# Fitting a helical minibinder to a FAS1 domain

How do you cover a greasy patch that has acid along its edge? That is the problem posed by this FAS1 domain-containing protein from Pigmentiphaga. Nonpolar side chains at the site sit beside glutamates and aspartates, so a binder must bury the first kind without stranding the second. Every structure and binding outcome we discuss is computed, and none is measured.

Here is the target: MRITHIPGVAAMVLALGLMSSMPAMSRNIVDTAATAGMFSSWLNAVREAGMEQALKSQGPYTVFAPSDEAFAKLPAAQRDALKDKETLVRVVKLHMAAGKILLKDAKEGTRIETEAGKTLTVHRKDRSLRLNEAEVLEPDVEVDNGVINVLDMVLFP

And here is our starting design, with 67 residues in two helices: QSLEAEMQFLQMLFQQLEQEQEILDRLLKESSDPKERRRIEKMNVRAFKIFIRIERRYEELAREAAQ

In silico complex, binder last:
């Protein structure tokens, strides 16, 4: 009960309500993803791939950020393959698309061209939203230089 | 009541959410049940959205205070 007894619960609800009417985004893709601490593996992969500066300051980009749990679920063969720099770069680019793409506007079968030169296919079934085999845990988190979508799996070429 | 008071409240809320995420991360590392791990993952996604909202409100207030 230590955490649930913080006196600011009512004020937290108020703050969230006020924030829901807020104007423009104030942070880039990298800094926004860093806020939560659930994208450590993805951010490290982005840095090692040499894409950190682009995602901080260029764009607009749409990214498909796997959670740390998504990385933990990688089969051993795929985890080992990511130790190779060329493979890592291709995988990171597979999670990036040029432009601002909102999945709320995407229909079943929509193909999204990635920076890896391959496409991801949007699937909508039983109220679930997927990109290829990955479920989108949270779509369309808009930031200053793009959009973040949270995935439950790492996409592999 | 003031801009500074709201900004301090948001900082406290941010720190509380960070502490809650540390607890969730520990629970995730200790869990082998796929359904529980999925539930914790979704709680982390919700916290991520709240972090973004808090940060944006704080920056807005900081700009207002600088005027």
């Amino acid at each position: 009960m230590r955490i649930t007894h913080i006196p600011g619960v009512a004020a937290m609800v108020l703050a969230l309500g006020l924030m829901s009417s807020m104007p423009a985004m104030s942070r880039n893709i990298v800094d926004t993803a860093a806020t939560a601490g659930m994208f450590s593996s993805w951010l490290n992969a982005v840095r090692e791939a040499g894409m950190e500066q682009a995602l901080k300051s260029q764009g607009p980009y749409t990214v498909f950020a796997p959670s740390d749990e998504a990385f933990a679920k990688l089969p051993a063969a795929q985890r080992d393959a990511l130790k190779d720099k060329e493979t890592l770069v291709r995988v990171v680019k597979l999670h990036m698309a040029a432009g601002k793409i909102l999945l709320k506007d995407a229909k079943e079968g929509t193909r999204i061209e990635t920076e890896a030169g391959k496409t991801l296919t949007v699937h909508r079934k039983d109220r679930s939203l997927r990109l290829n085999e990955a479920e989108v845990l949270e779509p369309d988190v808009e930031v200053d230089n793009g959009v973040i979508n949270v995935l439950d799996m790492v996409l592999f070429p | 009541q003031s801009l500074e008071a709201e900004m301090q409240f948001l900082q406290m809320l941010f720190q509380q959410l960070e502490q809650e995420q540390e607890i969730l991360d520990r629970l995730l590392k200790e869990s082998s049940d796929p359904k529980e791990r999925r539930r914790i993952e979704k709680m982390n996604v919700r916290a991520f959205k709240i972090f973004i909202r808090i940060e944006r409100r704080y920056e807005e207030l900081a700009r207002e205070a600088a005027q």

The binder's second helix makes most of the contacts. Its F48 lies among target T32, A36, F39, V141 and V150, while its basic residues pair with the target's acids. We compare each variant with the incumbent, the best design so far. Replacements are always in the binder.

## R56Y + E59W

R56Y + E59W leaves the predicted hold on the target about as it was. Position 56 gives up a hydrogen bond to the backbone of target E142. Position 59 trades a salt bridge with target R27 for nonpolar contact with target A15, L16, M19 and M25. The pose shifts, and gains may simply cancel losses. We keep the starting design.

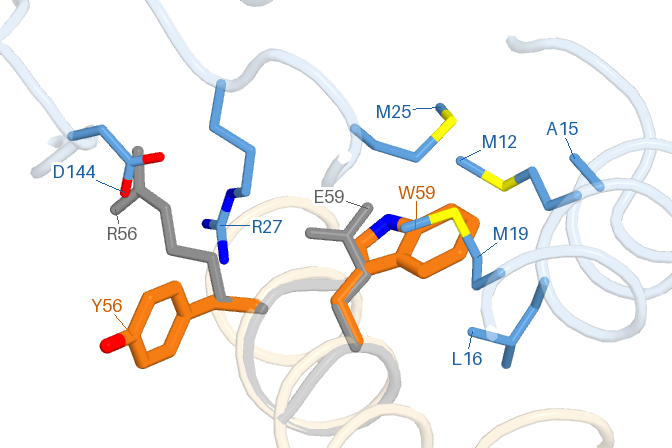
R56Y + E59W near target A15, L16, M19, M25, R27 and D144, with old side chains gray, new ones orange and target residues blue. These views use one predicted model apiece and draw its polar contacts as dashes; the text counts only contacts that most of the models share.

## E20M + F48L

Benchmarked against the incumbent, E20M + F48L ranks lower for predicted binding. Position 20 has no lasting contact either way. Of the target residues that surround the phenylalanine, leucine keeps only T32, and the binder docks differently. Losing that broad ring is the likely cost.

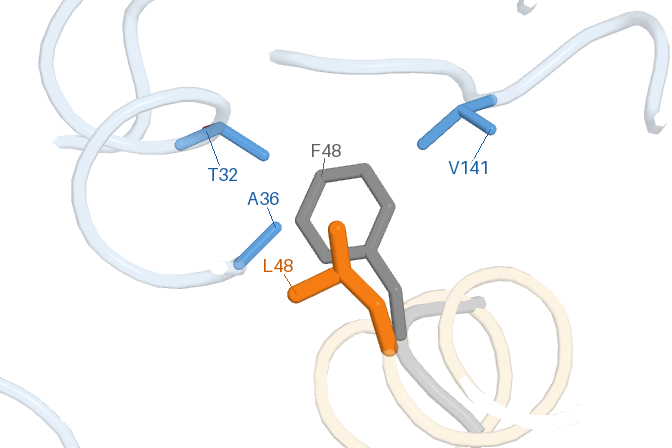
F48L beside target T32, A36 and V141.

## Q16Y + I54W + E60I

With Q16Y + I54W + E60I, we expect binding to decrease. None of the new side chains settles on the target. The binder moves, and its F14, Q21 and F51 lose packing around target T35 and A36, but the contacts do not tell us why.

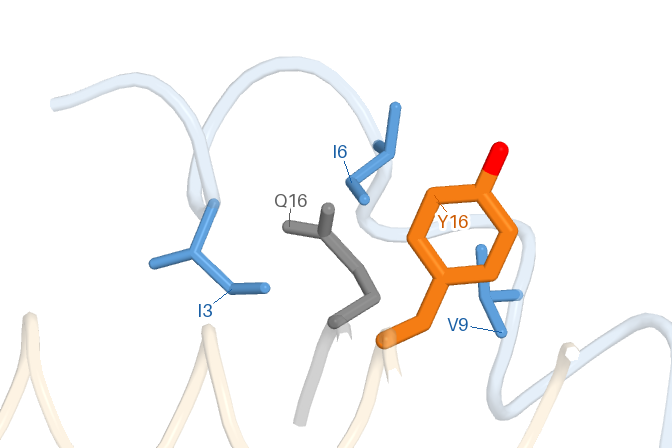
Q16Y with target I3, I6 and V9.

## V45A + R56A

According to the prediction, V45A + R56A binds better than the incumbent. Valine at 45 touches target M38, L137 and E138, whereas alanine nestles against target L137 and V150. Position 56 loses its backbone hydrogen bond. In the shifted pose, binder K42 and R46 form salt bridges with target E135 and E138, respectively. Perhaps less bulk lets the helix seat better, though we cannot separate the two replacements. This is our new incumbent.

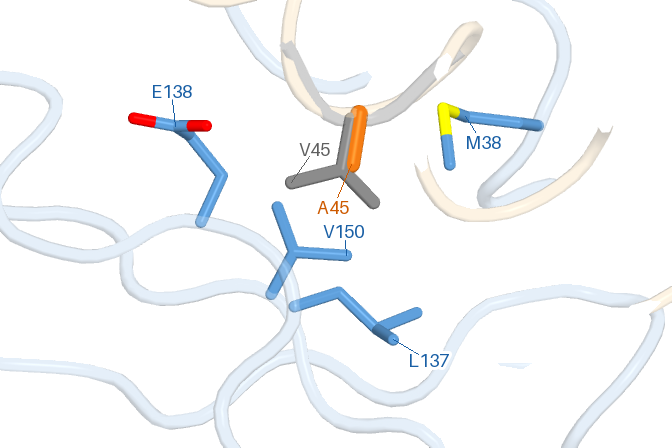
V45A among target M38, L137, E138 and V150.

## R38H + E59N

Basically, R38H + E59N pushes predicted binding upward. The arginine forms salt bridges with target E135 and D152, but also sits near the positive charge of target K73. Histidine, shorter and mostly neutral, hydrogen-bonds to target E135 and still touches D152, plausibly with less repulsion. Position 59 only brushes the target before and after. Both replacements carry forward.

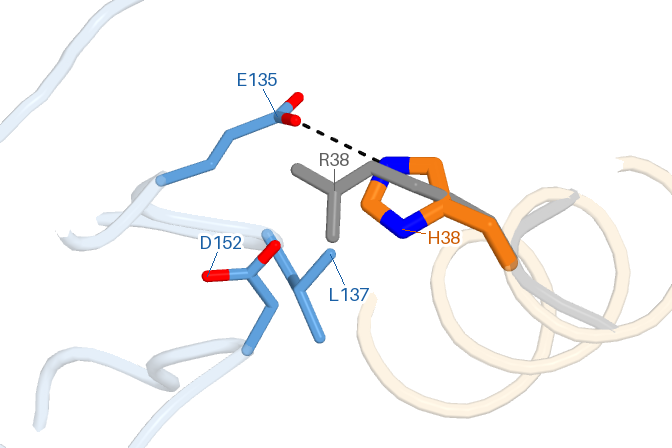
R38H with target E135, L137 and D152.

## Q8A + D25Q + F51R

The affinity of Q8A + D25Q + F51R probably rises above the incumbent's. None of these positions has a lasting contact in the incumbent, and A8 still has none. But Q25 now hydrogen-bonds to the backbone of target A36 and G37, and R51 to both the backbone and side chain of target T35. Long hydrogen-bond donors seem to suit this end of a target helix, where carbonyls are typically exposed. Binder Q11 and F14 also reach target M22 as the pose adjusts. We adopt all three replacements.

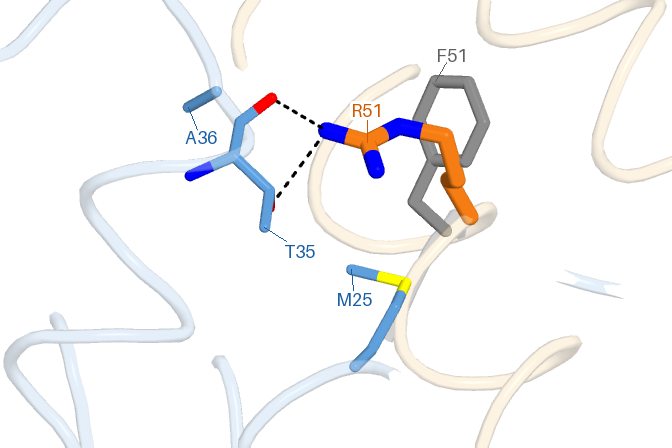
F51R near target M25, T35 and A36.

## S32T + E41Q

S32T + E41Q leaves the modelled grip essentially unchanged. Loop position 32 stays off the target. Glutamine at 41 still touches target E69, but loses the hydrogen bond to target S67 and the contact with L137. Removing an acid from beside another acid may offset that.

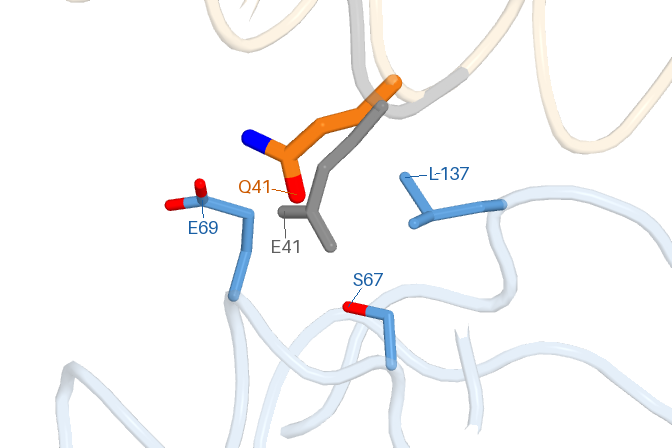
E41Q with target S67, E69 and L137.

## A45L + K49R

Set against the incumbent, A45L + K49R ranks far lower for predicted binding. Leucine actually touches more of the target, adding M38 and E138. Arginine keeps the salt bridge with target E138 but loses lysine's hydrogen bond to the backbone of target P139. Meanwhile, binder Q11 and F14 leave target M22. My inference is that leucine wedges the helix out of place, although arginine may share the blame.

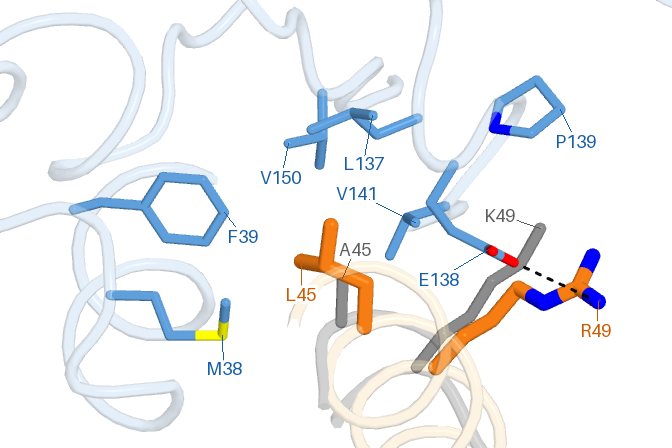
A45L + K49R among target M38, F39, L137, E138, P139, V141 and V150.

## E41Q + E55Q

Once we make E41Q + E55Q, binding is expected to stay level. This time Q41 keeps the hydrogen bond to target S67, though it again loses L137. Position 55, previously just skimming the surface, rests against target M22 and R27, with no evident net benefit.

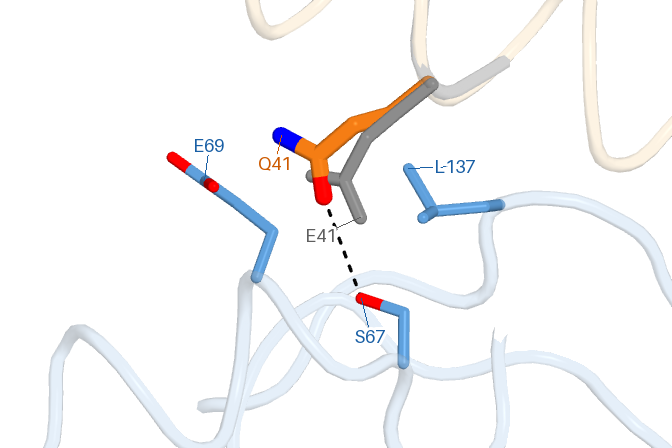
E41Q beside target S67, E69 and L137.

## Q19R + E41Q + N44M

Q19R + E41Q + N44M is predicted to bind much like the incumbent. R19 finds no partner, and Q41 keeps target S67 and E69. Methionine at 44 turns a glancing contact with target M38 into proper packing, but binder F14 and R51 lose some of theirs, which may balance it.

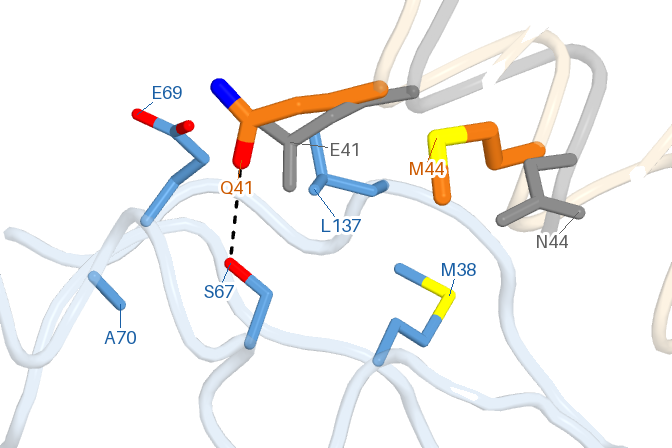
E41Q + N44M with target M38, S67, E69, A70 and L137.

## F9Y + E41M

In short, F9Y + E41M moves predicted binding nowhere. Position 9 stays clear of the target. Methionine at 41 touches target E69 but loses S67 and L137, so the glutamate's hydrogen bond looks dispensable.

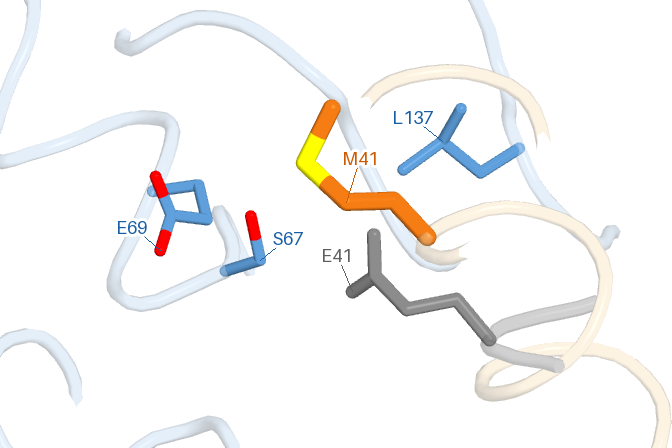
E41M near target S67, E69 and L137.

## Q25T + R37T

The affinity of Q25T + R37T probably stays level with the incumbent's. The short threonines give up the backbone hydrogen bonds to target A36 and G37 and the salt bridge with target E69, while binder F48 adds target I148. Those polar links may be worth little, since water competes for them.

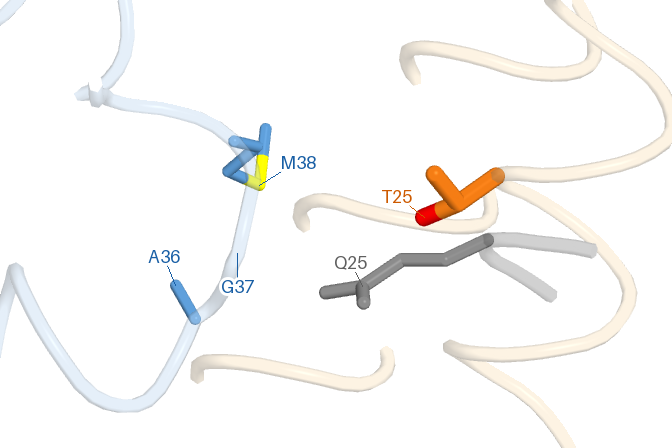
Q25T beside target A36, G37 and M38.

## Q11A + I23E + E41Q

Q11A + I23E + E41Q leaves the computed hold roughly where it was. Alanine at 11 loses target M19 and merely grazes M22, position 23 remains unengaged, and Q41 keeps only target E69. These lost contacts appear to be minor ones.

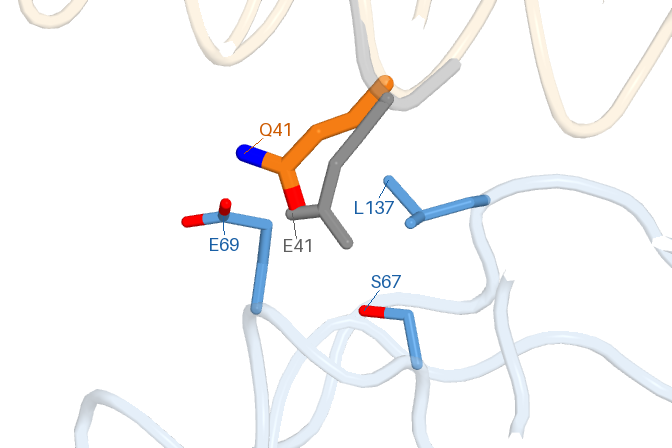
E41Q with target S67, E69 and L137.

## Q11A + A45G + R51M

Compared with the incumbent, Q11A + A45G + R51M ranks lower for predicted binding. Position 11 leaves the target. Glycine at 45 loses target L137 and V150, and it also tends to destabilize helices. Methionine at 51 cannot reproduce arginine's hydrogen bonds to target T35. Since we have just seen Q11A tolerated, suspicion falls on the other two.

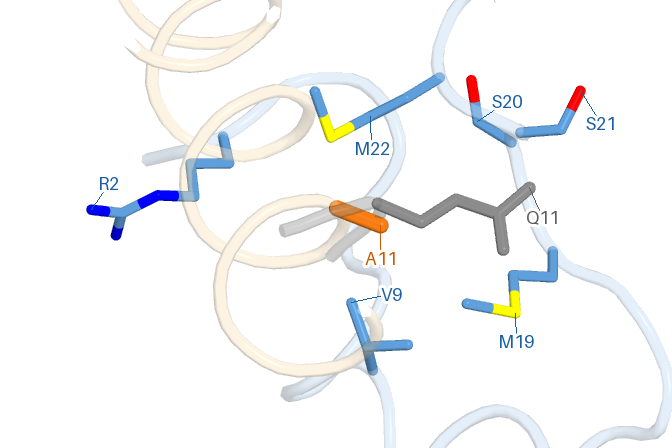
Q11A with target R2, V9, M19, S20, S21 and M22.

## F9L + E55D + Y58M

With F9L + E55D + Y58M, binding is expected to hold steady. None of the new side chains engages the target. Target M22 loses contact with binder positions 58, 11 and 14, suggesting that this methionine contributes little.

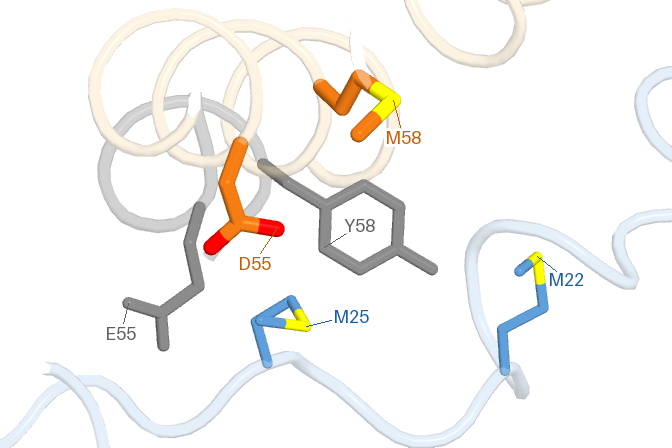
E55D + Y58M near target M22 and M25.

## Q11A + E41Q

By the prediction, Q11A + E41Q binds about as well as the incumbent. A11 keeps target M22 but not M19, and Q41 keeps target E69 but not S67 or L137. Again, both positions look permissive.

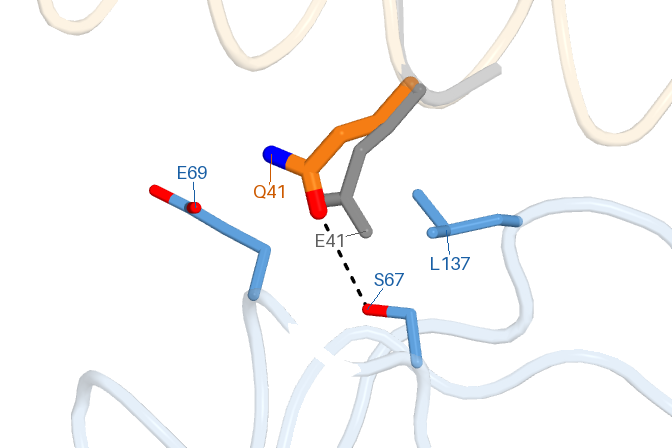
E41Q near target S67, E69 and L137.

## F9Y + E41L + F48L

Basically, F9Y + E41L + F48L pushes predicted binding downward. Y9 makes no lasting contact, and L41 touches only target E69. Leucine at 48 keeps target A36 and F39 but loses T32 and V141, while binder A45 and R51 also shed contacts. F9Y with a nonpolar residue at 41 is tolerated in F9Y + E41M, so F48L is the likeliest cause, though never tested alone.

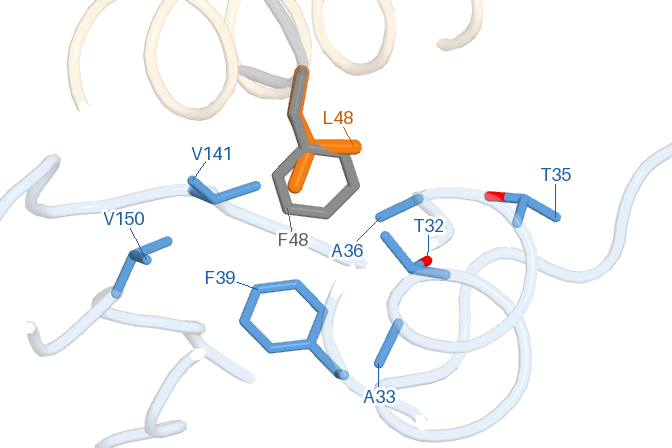
F48L among target T32, A33, T35, A36, F39, V141 and V150.

## What this target wants

The best design carries Q8A + D25Q + R38H + V45A + F51R + R56A + E59N, and is predicted to bind far better than the start.

Its sequence is: QSLEAEMAFLQMLFQQLEQEQEILQRLLKESSDPKERHRIEKMNARAFKIRIRIEARYNELAREAAQ

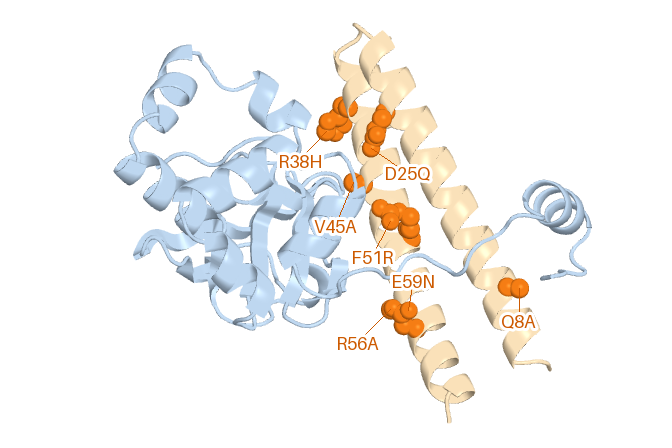
The final complex, with the target pale blue, the binder pale orange and side chains that differ from the start as orange spheres.

The predictions favor a large aromatic at binder position 48, covering target T32, A36, F39 and V141, with binder I52 alongside. One turn away, they favor alanine at 45 against target L137 and V150. Around this center, they favor binder K42, R46 and K49 facing target E135 and E138, histidine at 38, and a long hydrogen-bond donor at 51 for target T35. These assignments are inferences, because the replacements always come in groups.

Binder positions 9, 11, 25, 37, 41, 55 and 58 appear forgiving, and extra contacts around the edge bring no reliable predicted gain. The replacements to avoid are those that recur or stand out in variants predicted to bind more weakly: leucine at 48, and either leucine or glycine at 45. Be cautious, too, about giving up K49 or R51.